Scientist: The target is a pyrroline-5-carboxylate reductase family protein from Cyanophyceae.

Target sequence: MIKFGTIGGGVMGEALLSRLIAQKVYLPSEILVSDPQPQRREFLTKTYGIGTTASNLEVATATEVLFLAIKPQIFEKVALELAVAADRKQGNNGETANSQPEAVVVSILAGVPLSKLEPAFPGRVVLRVMPNTP

Starting minibinder: SKDPMIVALERVNAKARDPDIDDPDDDDATKARKRFGVMLMLTMQIVLDRLKAREAKGHAIPKAVDATVSLDEKTGIMTATIVEKYEFPPADA

The predicted pose of the binder on its target:
């Protein structure tokens, strides 16, 4: 079962993933990362033993956390993709059987405030983390 | 052992058992990246643990959380300012 999903396998996503695995917060088998580049996916699997995919939709099925580690300029494209997929599931008995939010959406995207994140993920708790490195 | 940076790292390492965090062979960029990752992980865990505790008690769950986080690398002090946004239904009477 995938508990932690990451959309985007770049340096920032890896910075979090590596600490989660090192501190055993999640097992490698509980993590799924999407990235469009096959070389990046292969590196992550070889280095961390985690699952990777080209499909953001597979990652979005994570049960505890959906972590957004993409470039801010593609946020709206990714959010639309996820929203369209969610609408299609309405006709097939949605997966909120226990009526709690499936996964918390976690974002570190500079320039994407809560006012953009909240409408993109209706019904989910969103967490925005803004590092301020003085 | 009085260095605030060392104390902060020791607390993180003991709590999370991260033997890799203080590798003496790491260059400065790798050290910074690992510390950044720990900062993100800890912030996420604090918020997620709070959400789980509130849900278990039947308390209101925020719809959104905004966390501003910094690490003073000279002192090792991490500061997190966490703002929770709650939505309550309007009265229907």
């Amino acid at each position: 079962m995938i508990k932690f999903g990451t959309i985007g396998g770049g340096v920032m996503g890896e910075a979090l993933l590596s600490r989660l695995i090192a501190q055993k917060v999640y097992l490698p088998s509980e993590i799924l990362v999407s990235d469009p580049q096959p070389q990046r996916r292969e590196f992550l699997t070889k280095t961390y033993g985690i699952g990777t995919t080209a499909s953001n939709l597979e990652v979005a099925t994570a049960t505890e956390v959906l972590f957004l580690a993409i470039k801010p300029q593609i946020f709206e494209k990714v959010a639309l993709e996820l929203a369209v997929a969610a609408d299609r599931k309405q006709g097939n008995n949605g997966e909120t059987a226990n009526s709690q939010p499936e996964a918390v959406v976690v974002s570190i995207l500079a320039g994407v405030p809560l006012s953009k994140l909240e409408p993109a993920f209706p019904g989910r708790v969103v967490l925005r983390v803004m590092p301020n490195t003085p | 052992s009085k260095d605030p940076m060392i104390v902060a790292l020791e607390r993180v390492n003991a709590k999370a058992r991260d033997p890799d965090i203080d590798d003496p062979d790491d260059d400065d960029a790798t050290k910074a990246r690992k510390r950044f990752g720990v900062m993100l992980m800890l912030t996420m865990q604090i918020v997620l643990d709070r959400l789980k505790a509130r849900e278990a008690k039947g308390h209101a769950i925020p719809k959104a959380v905004d966390a501003t986080v910094s690490l003073d690398e000279k002192t090792g002090i991490m500061t997190a300012t966490i703002v929770e946004k709650y939505e309550f239904p309007p009265a229907d009477a």

All structures and binding effects here are computational predictions, not experimental measurements.

What is the expected binding outcome of T43->N/L71->Q?

Colleague: Probably diminished binding. Binder position 43, on helix 2, still lies against the target's V129, but a polar amide may suit that greasy neighbour poorly. Position 71 makes no lasting contact either way. The binder's V69 also loses its backbone hydrogen bond to the target's M130. The starting design remains the parent sequence.

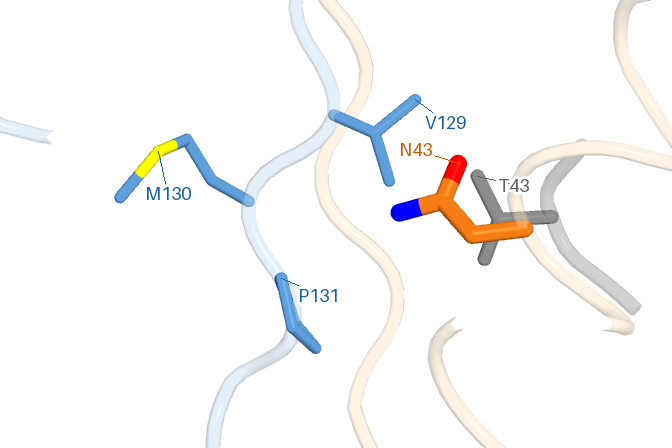
T43->N beside the target's V129, M130 and P131, with the old side chain gray, the new one orange and target residues blue. Dashes in these pictures mark polar contacts in a single prediction; a bond that most other predictions lack is treated as absent in the text.

Scientist: Is predicted binding better after V38->Y/V47->M/A64->M, or not?

Colleague: Not. It's far worse. On helix 2, the binder's V38 and V47 rest on the target's R19 and L127, and their larger replacements lose those contacts. On strand 2, M64 keeps the target's L114 and E118 and adds V126. The binder shifts, perhaps to accommodate the extra bulk.

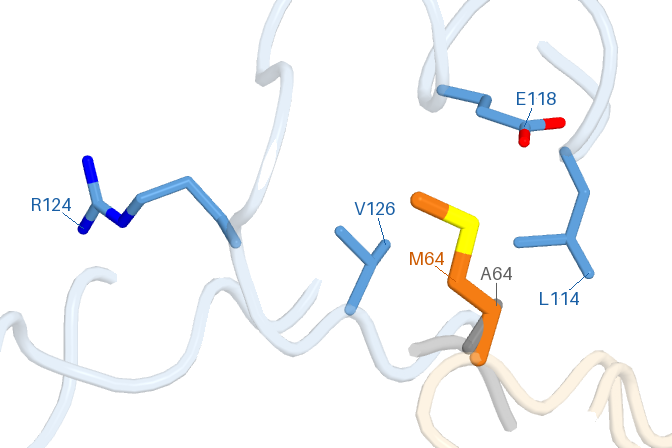
A64->M with the target's L114, E118, R124 and V126.

Scientist: Does V47->L/V69->N weaken binding?

Colleague: Yes, in the model it does. The binder's L47 only grazes the target's L127, where valine sat firmly. N69 gains contacts with the target's P131 and N132 but loses the backbone hydrogen bond to M130. The binder shifts, and looser pairing between its strand and the target's may be part of the cost.

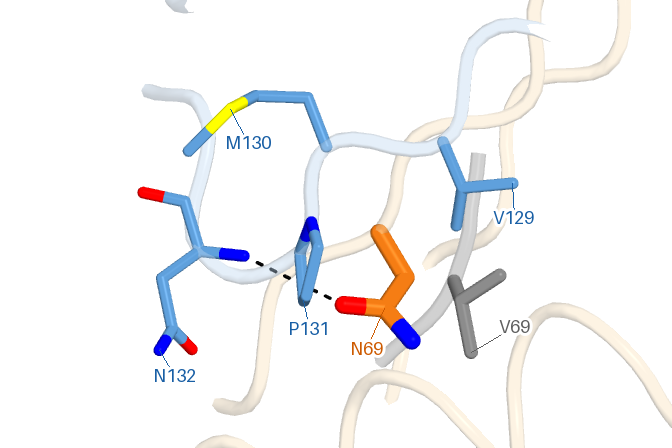
V69->N with target residues V129 to N132.

Scientist: Judge the L48->F/A67->H/K85->I mutant: does binding to the target drop?

Colleague: Yes, it's predicted to drop sharply. The binder's F48 adds the target's V65 and L127 to its contact with V104, and H67 keeps the backbone pairing. However, I85 gives up lysine's salt bridge to the target's E118. That loss or crowding by the new rings could be responsible.

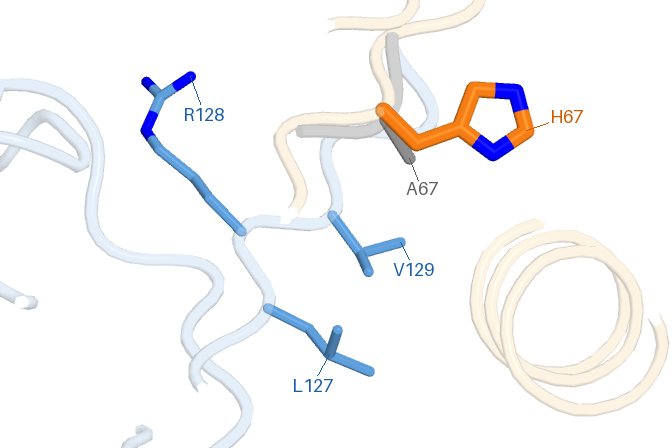
A67->H with the target's L127, R128 and V129.

Scientist: What is the expected binding outcome of P62->R/K63->E/A64->R?

Colleague: Probably greatly diminished binding, with no reliable placement of the binder. In the parent sequence, P62 brushes the target's V125, K63 forms a salt bridge with its E118, and A64 sits against its L114 and E118. Reversing the charge at 63 and crowding 64 could disrupt that end of the strand.

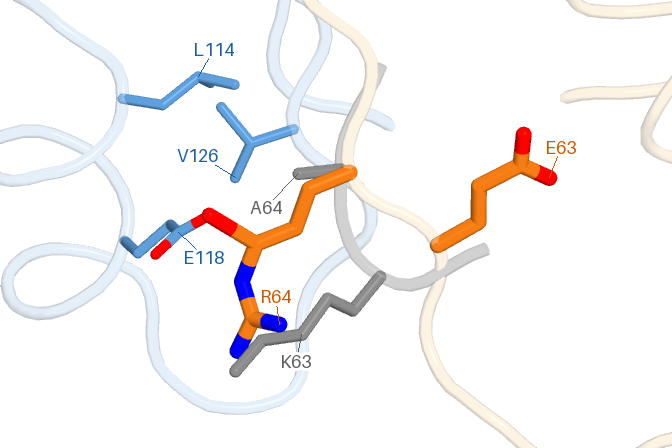
K63->E and A64->R with the target's L114, E118 and V126.

Scientist: Is predicted binding better after R17->W/G37->Y/M44->L, or not?

Colleague: Not better; about the same. The binder's L44 trades methionine's contacts with the target's F4, L20, V65 and V106 for V129, while Y37 settles on the target's L16 and R19. The loop residue W17 finds no stable partner. The binder moves, and gains may offset losses. The parent sequence stays.

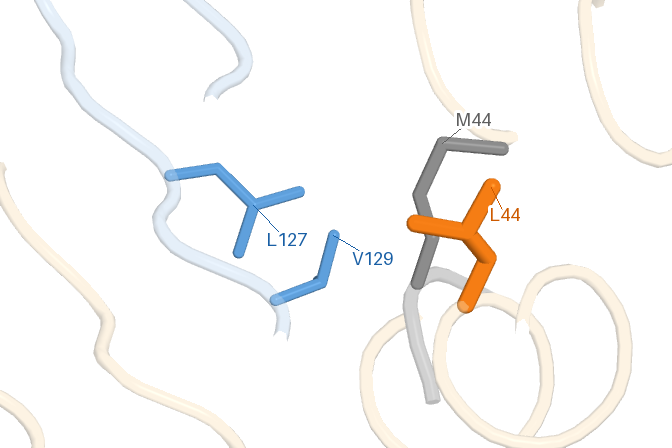
M44->L near the target's L127 and V129, with the old binder laid onto the new pose.

Scientist: Does A16->S/K63->Q/A67->P weaken binding?

Colleague: Yes, severely, according to the prediction. Proline has no backbone NH to donate, and the binder's P67 loses alanine's hydrogen bonds to the target's R128 and M130. Q63 forfeits the salt bridge to the target's E118, and S16 swaps contact with its Q23 for a backbone hydrogen bond to R19. The pose changes, with broken strand pairing a likely contributor.

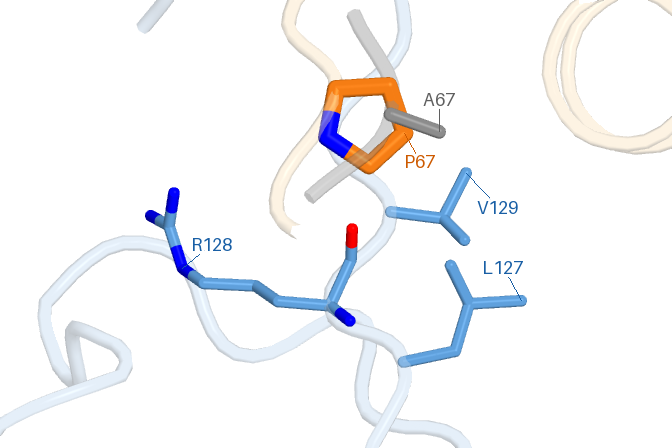
A67->P with the target's L127, R128 and V129.

Scientist: Judge the E55->L/T68->I mutant: does binding drop?

Colleague: Yes, the predicted drop is large. The binder's T68 lies against the target's polar N132, which the hydrophobic isoleucine only skims. Position 55 has no lasting target contact before or after. These small changes don't explain so large an effect.

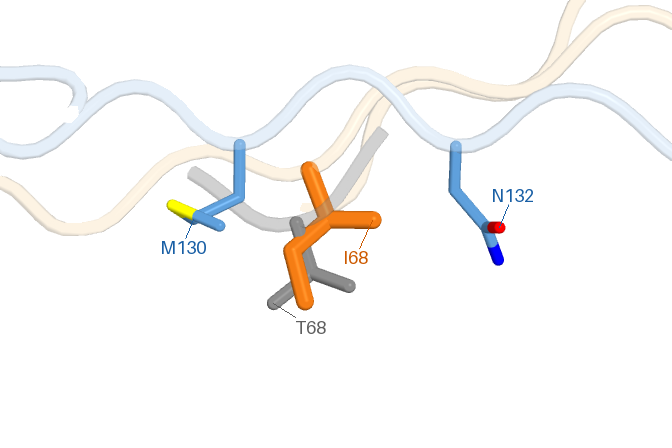
T68->I with the target's M130 and N132.

Scientist: What is the expected binding outcome of L40->D/V47->M/P62->W?

Colleague: Probably much weaker binding, and the model cannot place the binder with confidence. In the parent sequence, L40 nestles against the target's L16 and I108, where burying a charged aspartate should be costly. The other substitutions alter the contact with the target's L127 and put a large ring near its V125, so the blame may be shared.

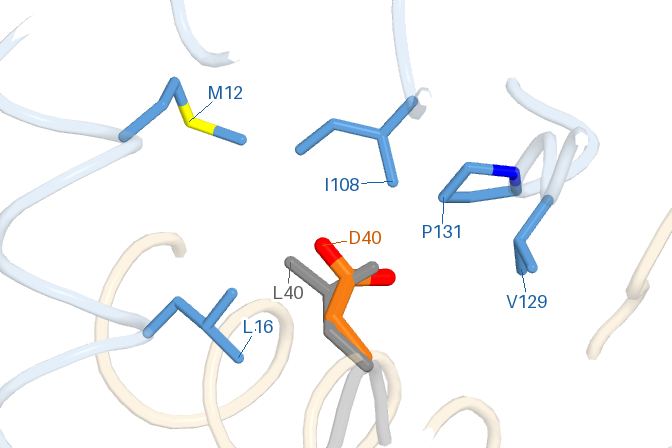
L40->D with the target's M12, L16, I108, V129 and P131.

Scientist: Is predicted binding better after R17->K/A67->I/V69->I, or not?

Colleague: Not better; essentially unchanged. Isoleucine suits strands, and the binder's I67 and I69 keep their backbone pairing while reaching the target's V129, with I67 also touching L127. K17 has no stable partner. The added packing brings no clear benefit, so the parent sequence stays.

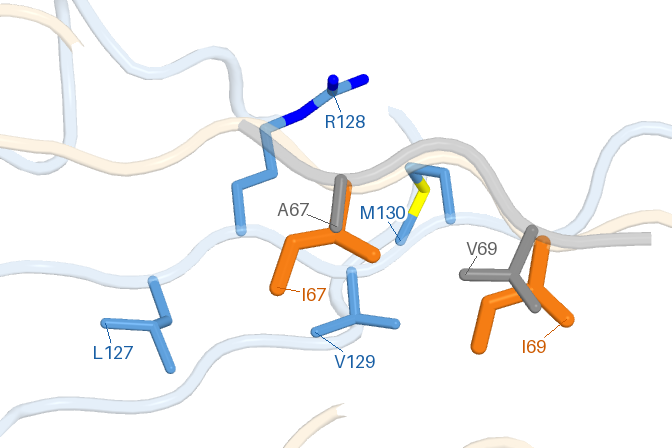
A67->I and V69->I with target residues L127 to M130.

Scientist: Does K15->L/P24->E/G37->A weaken binding?

Colleague: No, it's predicted to strengthen it. The binder's L15 rests on the target's Q23, where lysine made no lasting contact. A37 meets the target's A15, which glycine only brushed, and alanine should also steady helix 2. The loop residue E24 makes no stable contact. No substitution can take sole credit, and all three enter the new parent sequence.

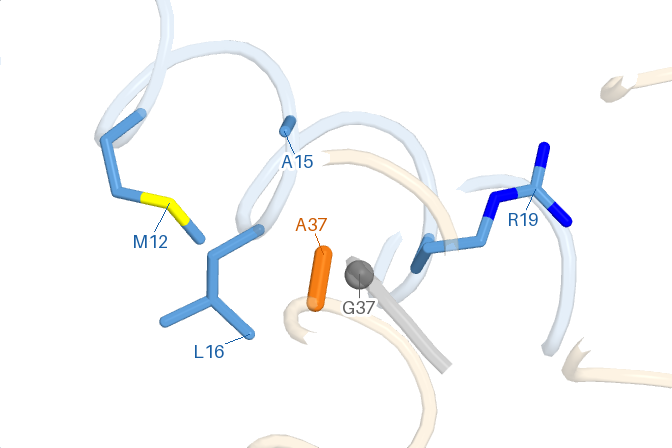
G37->A with the target's M12, A15, L16 and R19.

Scientist: Judge the I21->N/R33->G/K52->D mutant: does binding drop?

Colleague: Yes, it drops in the model. Each substitution removes a contact: the binder's I21 with the target's R19, R33 with its V11 and M12, and K52's salt bridge with its E64. Glycine may also loosen the helix, and aspartate offers the wrong charge for a glutamate partner.

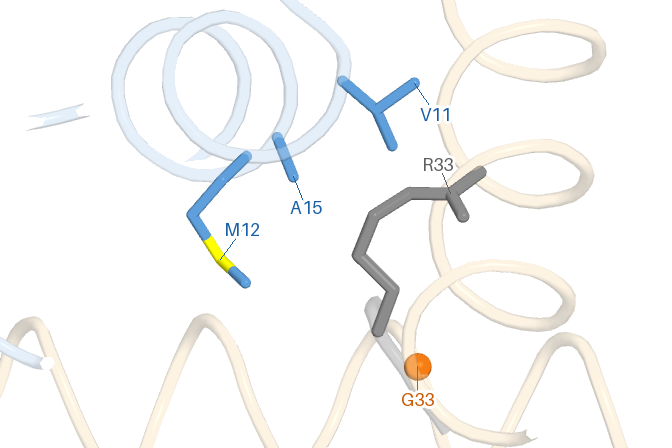
R33->G with the target's V11, M12 and A15.

Scientist: What is the expected binding outcome of R33->K/M41->I/A67->L?

Colleague: Probably diminished binding. The binder's M41 spans the target's R19, L20 and Q23, and the shorter, branched isoleucine holds none of them. K33 moves from the target's V11 and M12 to A15. L67 keeps its backbone bonds but loses the target's V129, and the binder repositions.

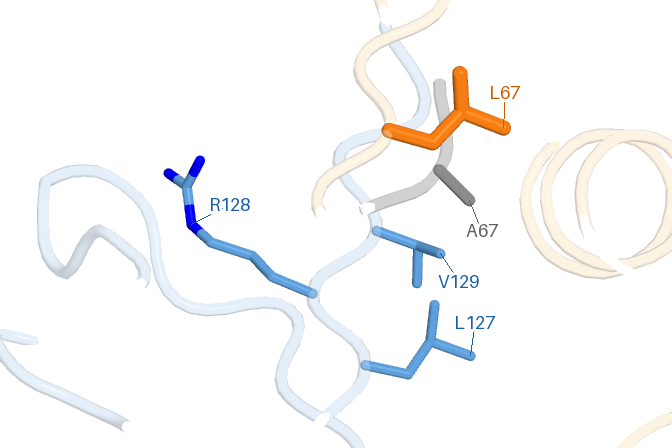
A67->L with the target's L127, R128 and V129.

Scientist: Is predicted binding better after A8->P/T43->V, or not?

Colleague: Better, yes. The binder's T43 only grazes the target's V129 in the parent sequence, whereas V43 rests on L127. Replacing a hydroxyl with a methyl plausibly suits this hydrophobic patch, consistent with the weaker prediction for the asparagine mutant. P8 makes no lasting contact but could act through the fold. Both join the parent sequence.

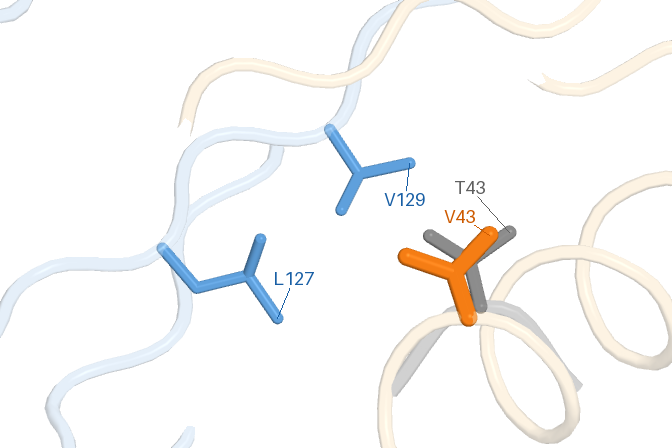
T43->V with the target's L127 and V129.

Scientist: Does D18->P/R33->Y/F36->Y weaken binding?

Colleague: Yes, it's predicted to. The binder's Y36 gains a hydrogen bond to the backbone of the target's V129 but loses phenylalanine's packing against V129 and M130. Y33 keeps the target's V11 while losing M12 and A15, and P18 leaves its A22. The new bond apparently doesn't repay the lost packing.

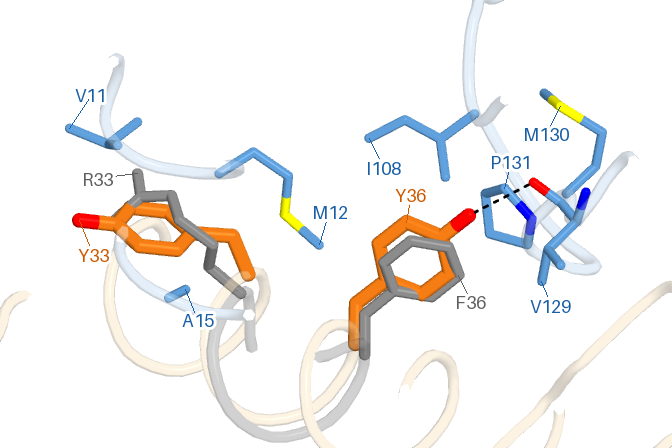
R33->Y and F36->Y with the target's V11, M12, A15, I108 and V129 to P131.

Scientist: Judge the R33->K/L51->R mutant: does binding drop?

Colleague: No, predicted binding holds steady. The binder's K33 keeps the target's V11 and M12, though not A15, so lysine's long chain seems an adequate substitute. That suggests the earlier K33 mutant suffers more from its other substitutions. R51 trades the target's V125 for V104 and a hydrogen bond to the E102 backbone. Neither is kept.

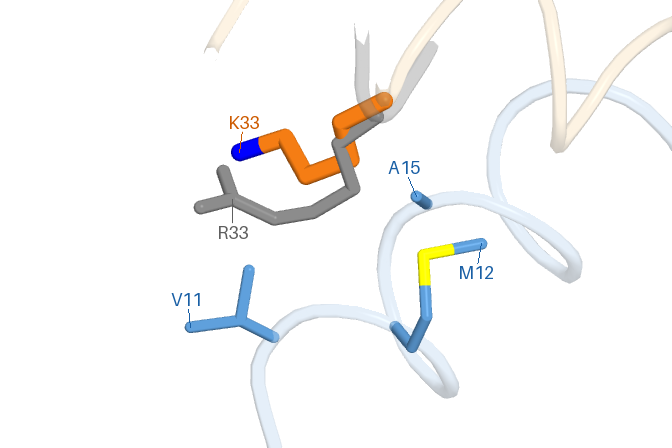
R33->K with the target's V11, M12 and A15.

Scientist: What is the expected binding outcome of A64->T/V69->R?

Colleague: Probably a steep loss of binding. Yet the binder's T64 retains the target's L114 and E118, and R69 keeps its backbone bonds while adding the target's P131. The contacts don't explain it, although every mutant enlarging position 64 fares much worse in the predictions, always alongside other substitutions.

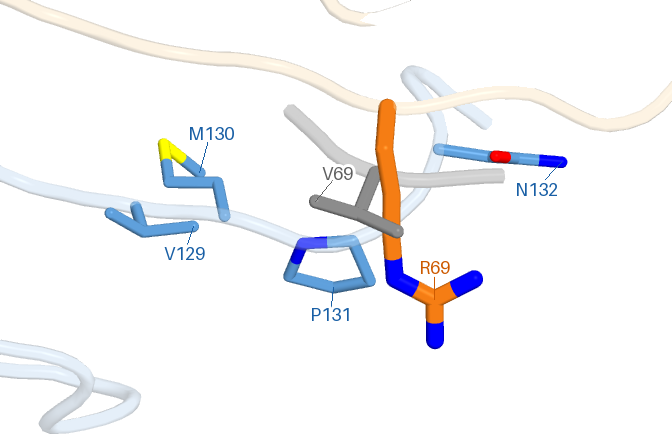
V69->R with target residues V129 to N132.

Scientist: Is predicted binding better after D22->N/S70->K, or not?

Colleague: Not better; roughly level. The binder's N22 loses aspartate's salt bridge to the target's R19, while K70 touches the target's N132 as serine does. That loop salt bridge may contribute little. The parent sequence stays.

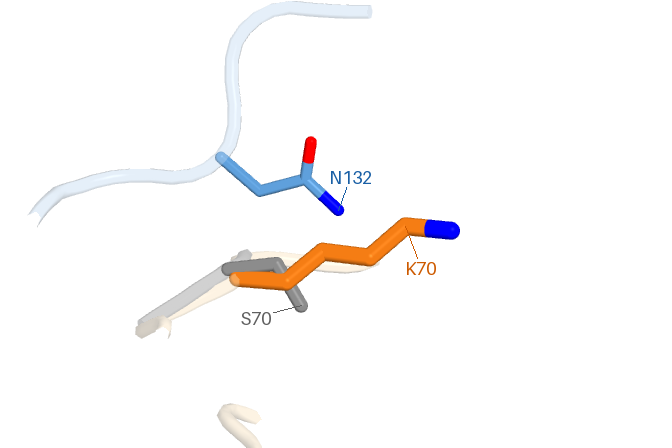
S70->K with the target's N132.

Scientist: Does M44->A/K52->I weaken binding?

Colleague: Yes, the model has it much weaker. The binder's M44 reaches the target's F4, V65 and V106, whereas alanine merely brushes L127, probably leaving a hydrophobic hollow unfilled. I52 loses only a faint contact with the target's E64. Since the earlier leucine mutant holds level, nonpolar bulk at 44 may matter more than methionine itself.

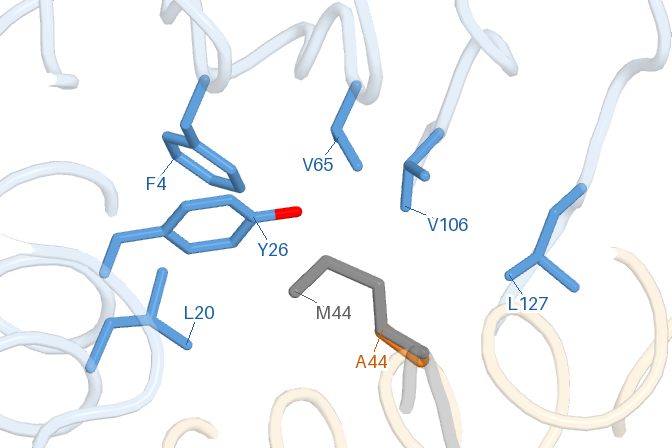
M44->A with the target's F4, L20, Y26, V65, V106 and L127.

Scientist: Which design comes out best overall?

Colleague: The one carrying A8->P/K15->L/P24->E/G37->A/T43->V. It is predicted to bind far better than the start, with a confidently modelled interface.

Final sequence: SKDPMIVPLERVNALARDPDIDDEDDDDATKARKRFAVMLMLVMQIVLDRLKAREAKGHAIPKAVDATVSLDEKTGIMTATIVEKYEFPPADA

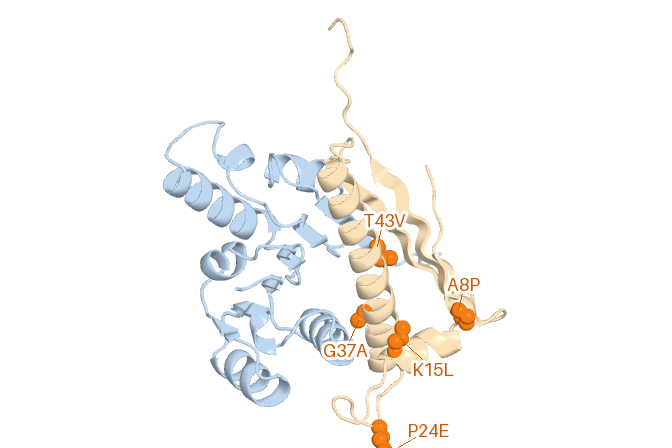
The final complex, with the target pale blue, the binder pale orange and side chains that differ from the start as orange spheres.

Scientist: What does this target want from a binder?

Colleague: The predictions favor a hydrophobic helix face beside a paired strand. On the binder's helix 2, they favor phenylalanine at 36, leucine at 40 and 48, and methionine at 41 and 44, covering target residues such as M12, L16, L20, V104, V106 and I108. Valines at 43 and 47 suit the target's L127, alanine at 37 suits its A15, and arginine or lysine serves at 33. On helix 1, leucine at 15 meets the target's Q23.

The binder's strand from 63 to 69 needs its backbone free to pair with the target's V126 to N132. Here the predictions favor alanine at 64, threonine at 68, and alanine at 67 with valine at 69, though isoleucines are tolerated at those last two. The binder's D66 and K85 complement the target's R128 and E118.

The predictions argue against charge at binder position 40, a small residue at 44, longer side chains at 47 or 64, proline in the paired strand, and losing the lysines near the target's E118. Because these substitutions all come in combinations, each preference is an inference.